The chemical problem at this site was how to cover exposed hydrophobic side chains while also accommodating the hydroxyls, backbone groups and charges scattered among them. The target was an anti-sigma factor antagonist from Pseudonocardia, and its largely helical site was faced by a three-helix minibinder of 68 residues.

Target sequence: MGETVQPGPGVAGASASEFLDTTISRPEPATVLLSVRGEIDTLTAPAFTAATDELLAAPGETLVVDLSEVRFLASSGLAVLISAAHRAEERGLRLRLVVPTRAVRRPIEITGTGQLFDLHGDVAAATGGRD

Starting binder: MSIEELRARADREQARALREPTLEAYERFQEAFYEYLKRLREAGEFVPPKLENPSEFRRVIRRIFRRQ

Here is the predicted structure of the unmutated complex.
């Protein structure tokens, strides 16, 4: 049986595992996708930062953050995304975000931060090179 | 106010605006968020120049509400 263990010996961002899950994948050879699930707030912001750092360090021509399974994006998460957008611009890239829900899209619209990103309604649009 | 207090205030205003999406609530969230960004900039974090003037984005909020 699961004897222990869920919380345990964490990396940084302890306890964040119950509230945020991140995965990096390559749906296309030149595309790196960070998939995020859960809530991005003060507790989970360190884990989100580490994930965006990994995304931005990866070689590729298209960098995507998929927020479609994020239920809440607090101001600390917006600050992480702002920093990530700047670092993508330093590589000559514009960070793409998948923001299908109002709960996540609204804070981006209200703050005017959306102008820093390419916004998409679904992952296929953000990753497929749909010109 | 400390960076943490400004962040917490922005988070509270955001949560309130999500529960009660009124024009005034969105404007308060925007103001709180930009105060937080200002303090981040003062602490040495890069904040894009596009985000230095929040008054332009106050008009965006009004546009959102006129459409719905």
């Amino acid at each position: 049986m699961g004897e222990t263990v869920q919380p345990g010996p964490g990396v940084a961002g302890a306890s964040a595992s119950e509230f945020l899950d991140t995965t990096i994948s390559r749906p296309e050879p030149a595309t790196v996708l960070l998939s995020v699930r859960g809530e991005i707030d003060t507790l989970t912001a360190p884990a989100f930062t580490a994930a965006t750092d990994e995304l931005l360090a990866a070689p590729g021509e298209t960098l995507v953050v998929d927020l479609s399974e994020v239920r809440f994006l607090a101001s600390s998460g917006l600050a992480v995304l702002i920093s990530a957008a700047h670092r993508a611009e330093e590589r000559g890239l514009r960070l793409r975000l998948v923001v299908p829900t109002r709960a996540v899209r609204r804070p981006i619209e209200i703050t005017g931060t959306g102008q820093l990103f390419d916004l998409h309604g679904d992952v296929a649009a953000a990753t497929g090179g749909r010109d | 106010m400390s960076i943490e207090e400004l962040r917490a205030r922005a988070d509270r205003e955001q949560a309130r605006a999500l529960r009660e999406p009124t024009l005034e609530a969105y404007e308060r969230f925007q103001e709180a968020f930009y105060e937080y960004l200002k303090r981040l900039r003062e602490a040495g974090e890069f904040v894009p120049p596009k985000l230095e003037n929040p008054s332009e984005f106050r008009r965006v909020i009004r546009r959102i509400f006129r459409r719905q």

All structures and changes in binding described here were predicted, not measured. Each mutant was made from the parent, meaning the best binder up to that point.

## Mutant 1: p.Asp11Tyr and p.Phe46Leu

Binder Asp11, in helix 1, hydrogen-bonded to both the backbone and side chain of target Ser75, while loop residue Phe46 lay against target His86. The binder with p.Asp11Tyr and p.Phe46Leu was predicted to underperform the parent by a wide margin. No reliable pose emerged. Losing the serine bonds was a plausible cause, though the two mutations could not be separated.

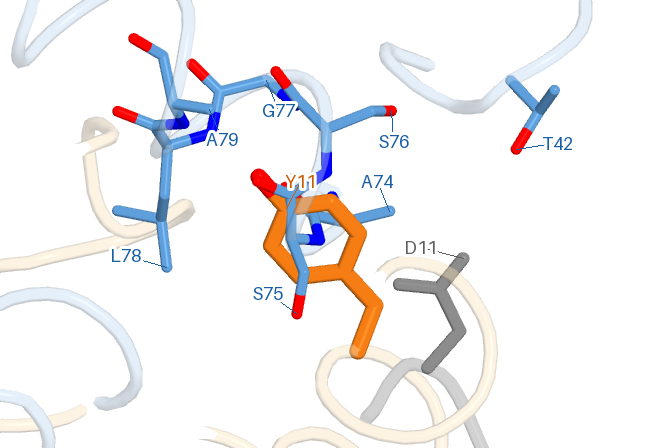
p.Asp11Tyr laid onto the parent's pose, with the old side chain gray, the new one orange and target residues, including Thr42 and Ser75, blue. Only one of the repeated predictions is pictured each time, with dashes for its possible hydrogen bonds; the description keeps to bonds found in a majority of the models.

## Mutant 2: p.Ala10Glu and p.Lys50Thr

Binder Ala10, in helix 1, grazed target Ser75. Loop residue Lys50 touched target Gln115 and Leu116, bonded to the former through its backbone, and sat near the like charge of target Arg94. The prediction for p.Ala10Glu with p.Lys50Thr was strongly affinity-reducing. The binder could not be placed with confidence, and any relief of charge repulsion was apparently outweighed.

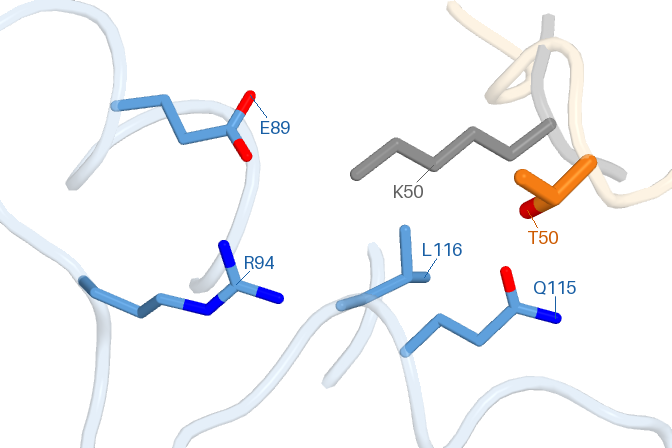
p.Lys50Thr beside target Glu89, Arg94, Gln115 and Leu116.

## Mutant 3: p.Leu40Tyr

Binder Leu40, in helix 2, only just reached target Ala79. When p.Leu40Tyr was applied, predicted binding fell steeply. The pose was uncertain, but I suspected that this position had too little room for a large, rigid ring.

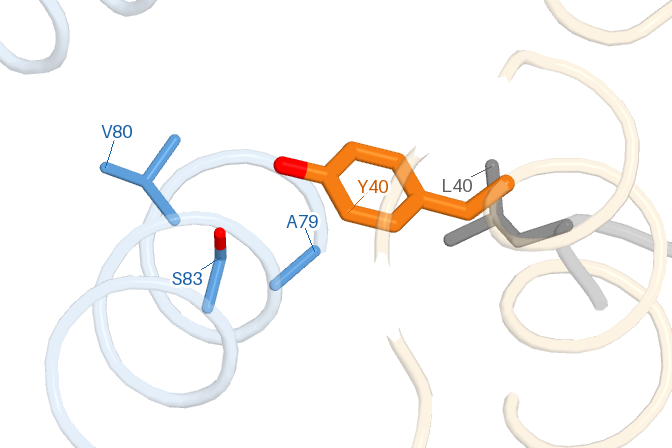
p.Leu40Tyr beside target Ala79, Val80 and Ser83.

## Mutant 4: p.Tyr36Arg

The ring of binder Tyr36, in helix 2, rested on target Ser75 and Ala79. p.Tyr36Arg was worth a look, because it severely impaired modelled binding. There was no dependable pose to inspect. A flexible, charged chain was probably a poor substitute for a flat ring over these small, uncharged residues.

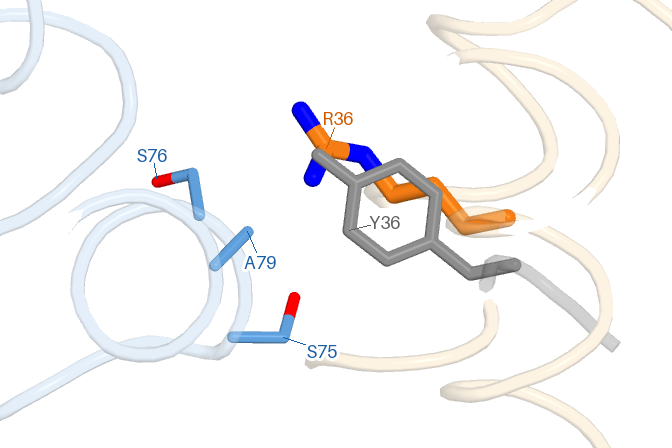
p.Tyr36Arg beside target Ser75, Ser76 and Ala79.

## Mutant 5: p.Ala10Leu and p.Leu40Thr

Binder Ala10 and Leu40 made glancing contacts with target Ser75 and Ala79, respectively. With p.Ala10Leu and p.Leu40Thr, the binder fell far short of the parent in predicted affinity and had no convincing pose. Leucine may have crowded the interface, or the β-branched threonine may have weakened helix 2.

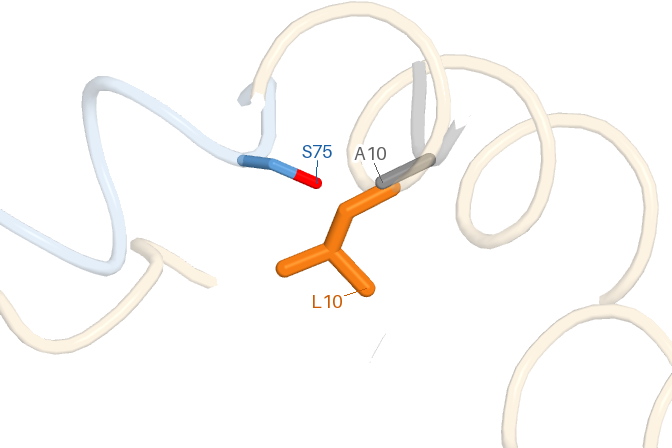
p.Ala10Leu laid onto the parent's pose near target Ser75.

## Mutant 6: p.Tyr36His

Here histidine replaced the binder tyrosine that covered target Ser75 and Ala79. p.Tyr36His was computed to be strongly affinity-reducing, and its placement was unreliable. Taken with the arginine result, this suggested a need for tyrosine's broad, relatively nonpolar face, which a smaller, more polar ring could not supply.

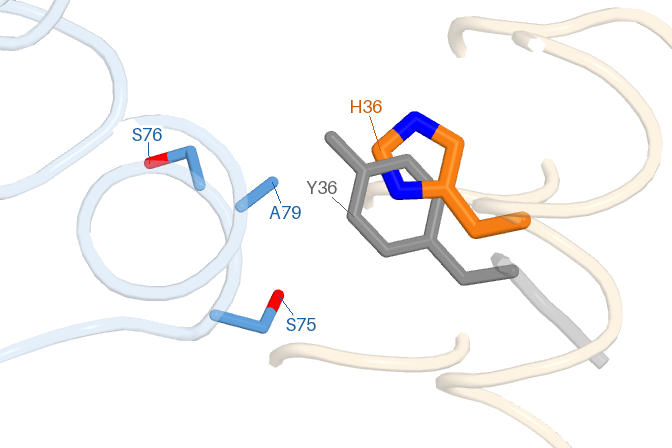
p.Tyr36His beside target Ser75, Ser76 and Ala79.

## Mutant 7: p.Gln14Glu

Binder Gln14, in helix 1, hydrogen-bonded to the target backbone at Leu73 and Ser75 and leaned on target Pro107. With p.Gln14Glu applied, expected binding dropped sharply, leaving no trustworthy pose. Glutamate kept the shape but exchanged a hydrogen-bond donor for a negative charge, which was probably costly to bury here.

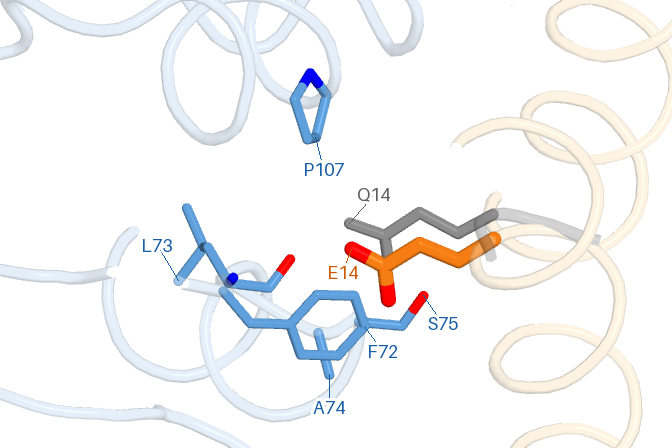
p.Gln14Glu laid onto the parent's pose near target Leu73, Ser75 and Pro107.

## Mutant 8: p.Leu51Gly

Binder Leu51 reached from a loop to target Ile82 and Thr113. p.Leu51Gly deserved attention because it weakened predicted binding. Glycine held no steady contact, and the pose shifted. Binder Tyr26 and Tyr36 lost their packing against target Arg106 and Ala79, respectively, while binder Phe46 moved to target Ile82, leaving target His86 to binder Val47. Binder Gln14 gained a bond to the target Ser75 side chain, but lost packing and a looser loop probably counted for more.

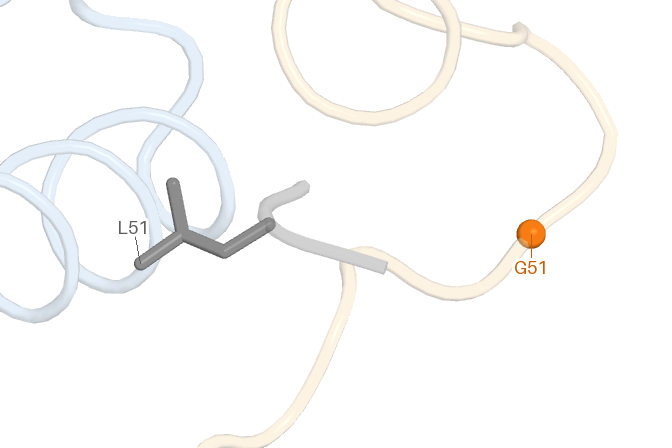
p.Leu51Gly with the parent laid onto the new pose, and no target residue near enough to draw.

## Mutant 9: p.Asp11Lys

This mutation reversed the charge of the binder aspartate that held target Ser75. The binder with p.Asp11Lys was predicted to bind far more weakly than the parent, and its pose was unresolved. Lysine's ammonium group cannot accept hydrogen bonds, so it presumably could not take over the carboxylate's role.

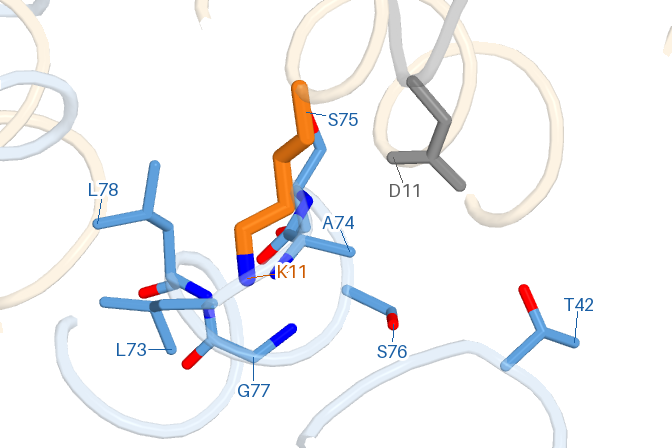
p.Asp11Lys laid onto the parent's pose near target Thr42, Ser75 and Ser76.

## Mutant 10: p.Tyr34Ile and p.Leu51Ala

Binder Tyr34, in helix 2, lay against target Thr111 and bonded to its backbone, while binder Leu51 touched target Ile82 and Thr113. Together, p.Tyr34Ile and p.Leu51Ala were modelled as affinity-reducing. No secure pose resulted. Either the missing hydroxyl or the smaller hydrophobic surface could have been responsible.

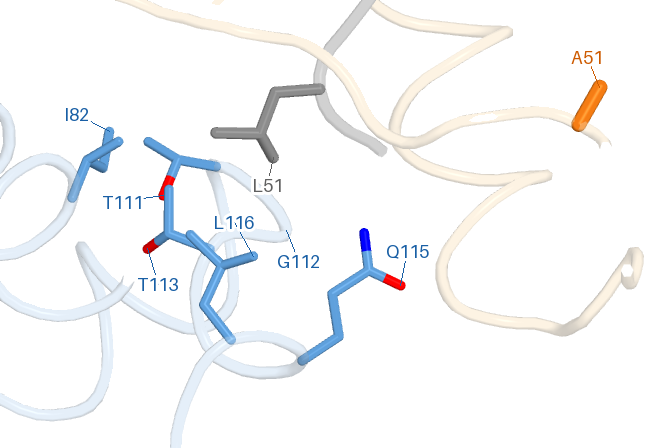
p.Leu51Ala laid onto the parent's pose near target Ile82, Thr113 and Leu116.

## Mutant 11: p.Asp11Thr

A short, neutral side chain replaced binder Asp11, the hydrogen-bond partner of target Ser75. When p.Asp11Thr was introduced, computed binding went down, though less than with lysine. The pose was again doubtful. A small hydroxyl-bearing residue was perhaps easier to accommodate, yet no equivalent of the carboxylate. The starting binder remained the parent.

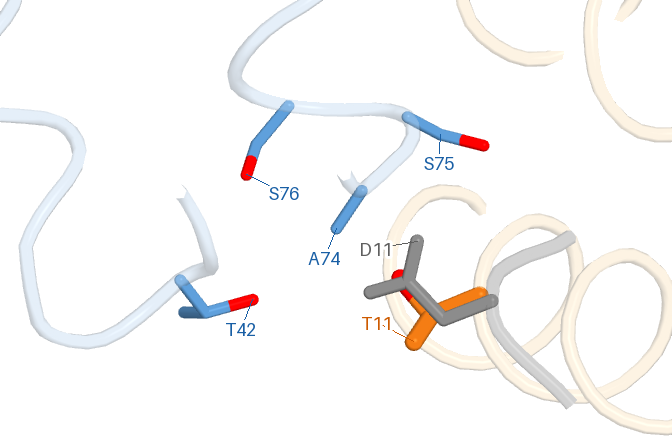
p.Asp11Thr beside target Thr42, Ala74, Ser75 and Ser76.

## Mutant 12: p.Glu45Leu and p.Pro48Tyr

In the loop after helix 2, binder Glu45 had no steady target contact, and binder Pro48 sat on target Ile82 and Leu116. The pairing of p.Glu45Leu with p.Pro48Tyr merited a look, because it improved predicted binding, and both were carried forward.

Leu45 made no lasting contact, and in this model Tyr48 only brushed target His86. Around them, binder Phe46 moved from target His86 to Ile82, binder Val47 took up His86, and binder Leu37 replaced Tyr36 on target Ala79. The gain may have come from this repacking, but neither mutation could be credited alone.

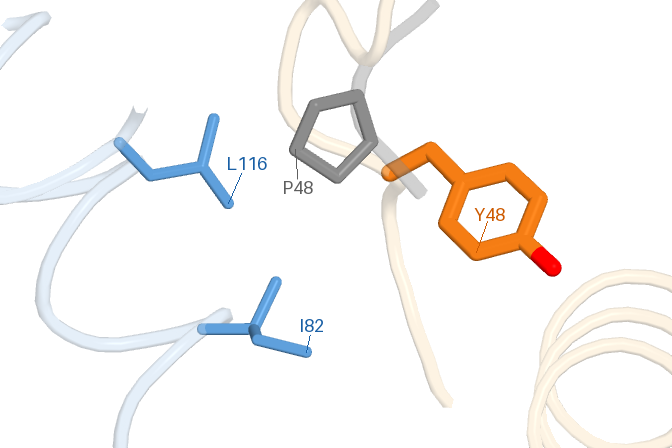
p.Pro48Tyr beside target Ile82 and Leu116.

## Mutant 13: p.Pro21Glu

Binder Pro21, in the loop between helices 1 and 2, had no consistent contact with the target. The binder with p.Pro21Glu was predicted to outbind the parent and took its place. Glu21 formed a salt bridge with target Arg102, and binder Leu18 gained packing on target Pro107. Giving a peripheral arginine an acidic partner was the likely benefit.

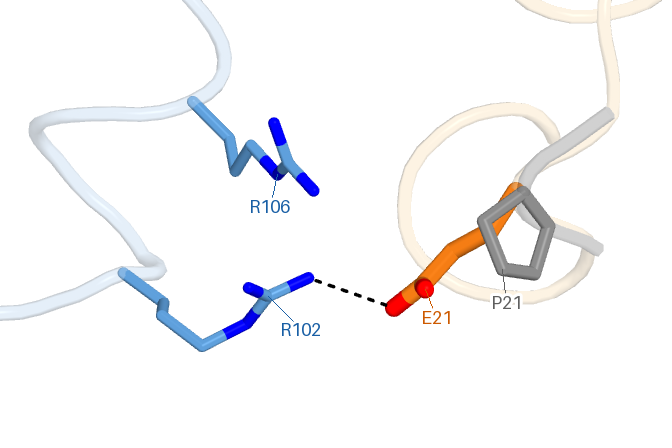
p.Pro21Glu beside target Arg102 and Arg106.

## Mutant 14: p.Phe57Tyr

Binder Phe57, in helix 3, lay over target Gly112. The prediction for p.Phe57Tyr was essentially affinity-neutral, and the parent was kept. Tyrosine made only a light contact with target Thr111, so the added hydroxyl seemed to find no useful partner.

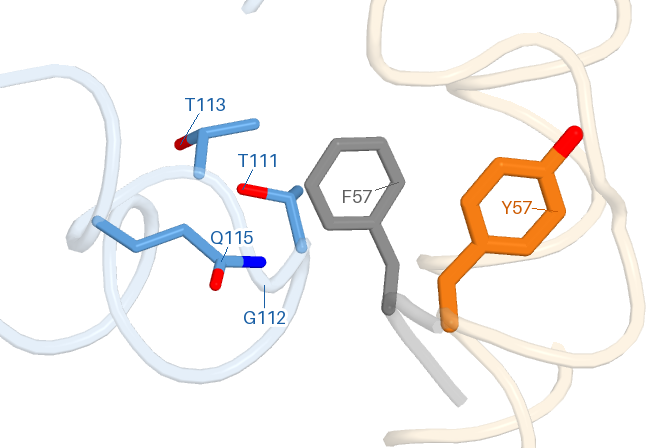
p.Phe57Tyr beside target Thr111, Gly112, Thr113 and Gln115.

## Mutant 15: p.Leu18Lys and p.Leu51Val

Binder Leu18, in helix 1, nestled against target Arg106 and Pro107, whereas binder Leu51 no longer had a steady contact. With p.Leu18Lys and p.Leu51Val applied, modelled binding went down markedly. Lys18 merely skimmed target Phe72, Val51 remained disengaged, and binder Gln14 lost its packing on target Pro107. I suspected the positive charge introduced near an arginine, although the valine could not be excluded.

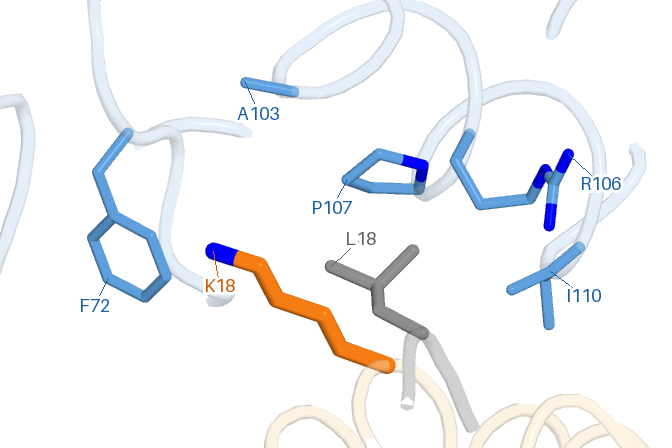
p.Leu18Lys beside target Phe72, Arg106, Pro107 and Ile110.

## Mutant 16: p.Gln14Met

Binder Gln14 still bonded to the backbone of target Leu73 and Ser75 and touched target Pro107. p.Gln14Met was notable because it strengthened predicted binding, and this mutant became the parent.

Methionine gave up those bonds and fitted against target Ala74, Leu78 and Pro107. Binder Leu18 reached target Ile110, and binder Gln30 added packing and a backbone hydrogen bond at target Thr111, although binder Phe29 left target Pro107. Set beside the glutamate result, this suggested a mainly hydrophobic recess, where nonpolar packing was worth more than the amide's bonds.

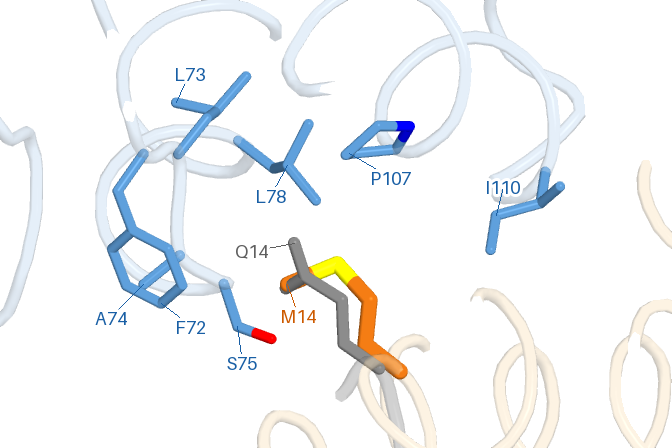
p.Gln14Met beside target Leu73, Ala74, Ser75, Leu78 and Pro107.

## Mutant 17: p.Ala10Leu and p.Gln68Met

Binder Ala10 lightly touched target Ser75, and the binder's C-terminal Gln68 did the same at target Arg106. Carrying p.Ala10Leu and p.Gln68Met, the binder was expected to underperform the parent badly. Leu10 pressed against Ser75, while Met68 stayed marginal. Binder Arg7 lost its hydrogen bond and packing with target Thr42, and binder Gln30 lost its bond to the target Ile110 backbone. The leucine may have acted as a wedge, though it was never tested alone.

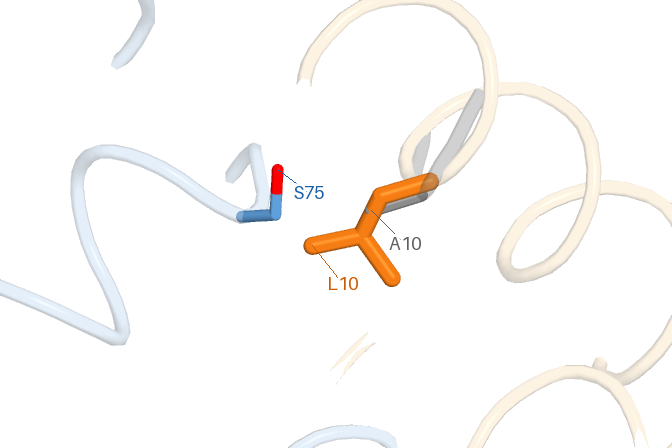
p.Ala10Leu beside target Ser75.

## Mutant 18: p.Tyr48Gly

In the current parent, binder Tyr48 covered target Ile82, His86 and Leu116 and hydrogen-bonded to target Glu89. p.Tyr48Gly was computed to be roughly affinity-neutral and was not retained. Glycine scarcely reached His86, and binder Lys50 lost its salt bridge to Glu89. However, the backbone of binder Val47 bonded to target Ser83, and binder Pro49 settled on target Ile82. The loop apparently compensated by rearranging.

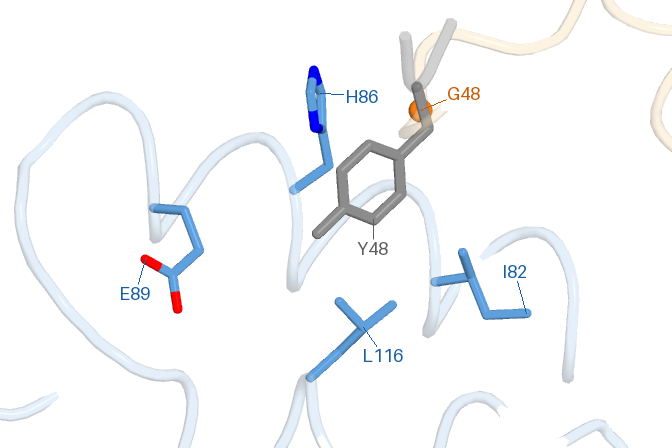
p.Tyr48Gly beside target Ile82, His86, Glu89 and Leu116.

## Mutant 19: p.Leu18Asn

Binder Leu18 now spanned target Arg106, Pro107 and Ile110. When p.Leu18Asn was applied, predicted binding fell a long way, and the parent stood. Asparagine only grazed target Ala103, Arg106 and Pro107. Binder Gln30 let go of target Thr111, and binder Phe46 of target Ser83. New packing by binder Met14, Tyr26 and Phe29 evidently did not compensate, and I inferred that this patch needed hydrophobic cover.

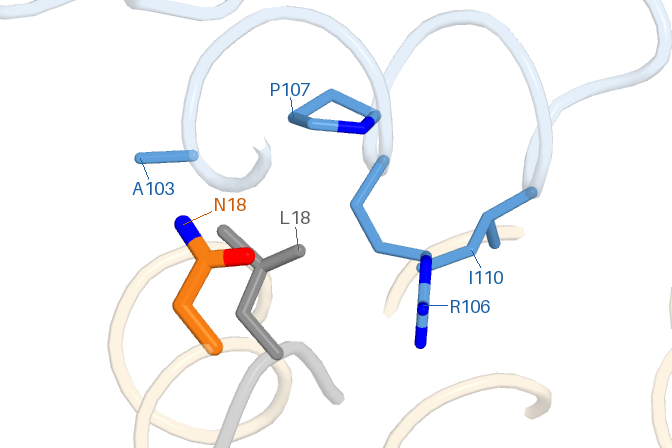
p.Leu18Asn beside target Ala103, Arg106, Pro107 and Ile110.

## The final binder and what the predictions favored

The best design was mutant 16, which carried p.Gln14Met, p.Pro21Glu, p.Glu45Leu and p.Pro48Tyr. It was predicted to bind far better than the starting binder, with a confidently modelled interface.

Final binder: MSIEELRARADREMARALREETLEAYERFQEAFYEYLKRLREAGLFVYPKLENPSEFRRVIRRIFRRQ

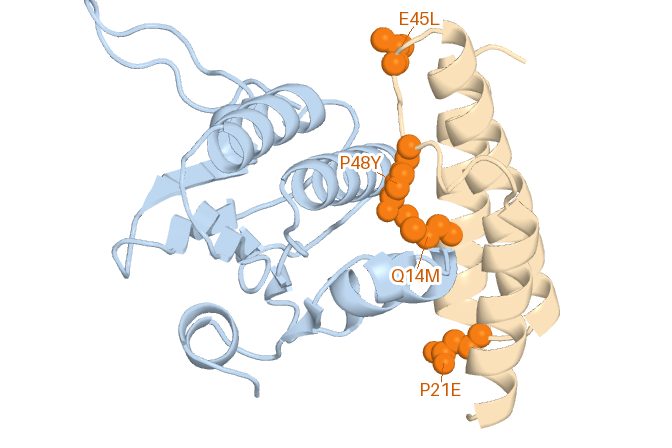
The final complex, with the target pale blue, the binder pale orange and side chains that differ from the start as orange spheres.

The predictions favored hydrophobic cover over the middle of the site, with binder Met14 against target Ala74, Leu78 and Pro107, and binder Leu18 across target Arg106, Pro107 and Ile110. Binder Phe29, Phe33, Leu37 and Ile61 extended that surface, though none was mutated. At binder position 36, tyrosine was much preferred to arginine or histidine.

Polar groups were favored where they had specific partners, notably binder Asp11 at target Ser75 and binder Glu21 at target Arg102. Binder Arg7, Tyr26, Gln30 and Tyr34 supplied further hydrogen bonds whose individual worth was untested. The binder loop from Phe46 to Lys50 covered target Ile82, His86 and Glu89 but seemed adaptable, since position 48 tolerated glycine. Binder position 57 accepted either phenylalanine or tyrosine.

In the binder, the predictions argued against replacing Asp11, putting a negative charge at position 14 or making position 18 polar. They also disfavored tyrosine at 40, glycine at 51 in the starting loop and, on the evidence of double mutants only, larger residues at 10. A light contact did not necessarily mean room to grow, nor did an extensive one make a side chain indispensable.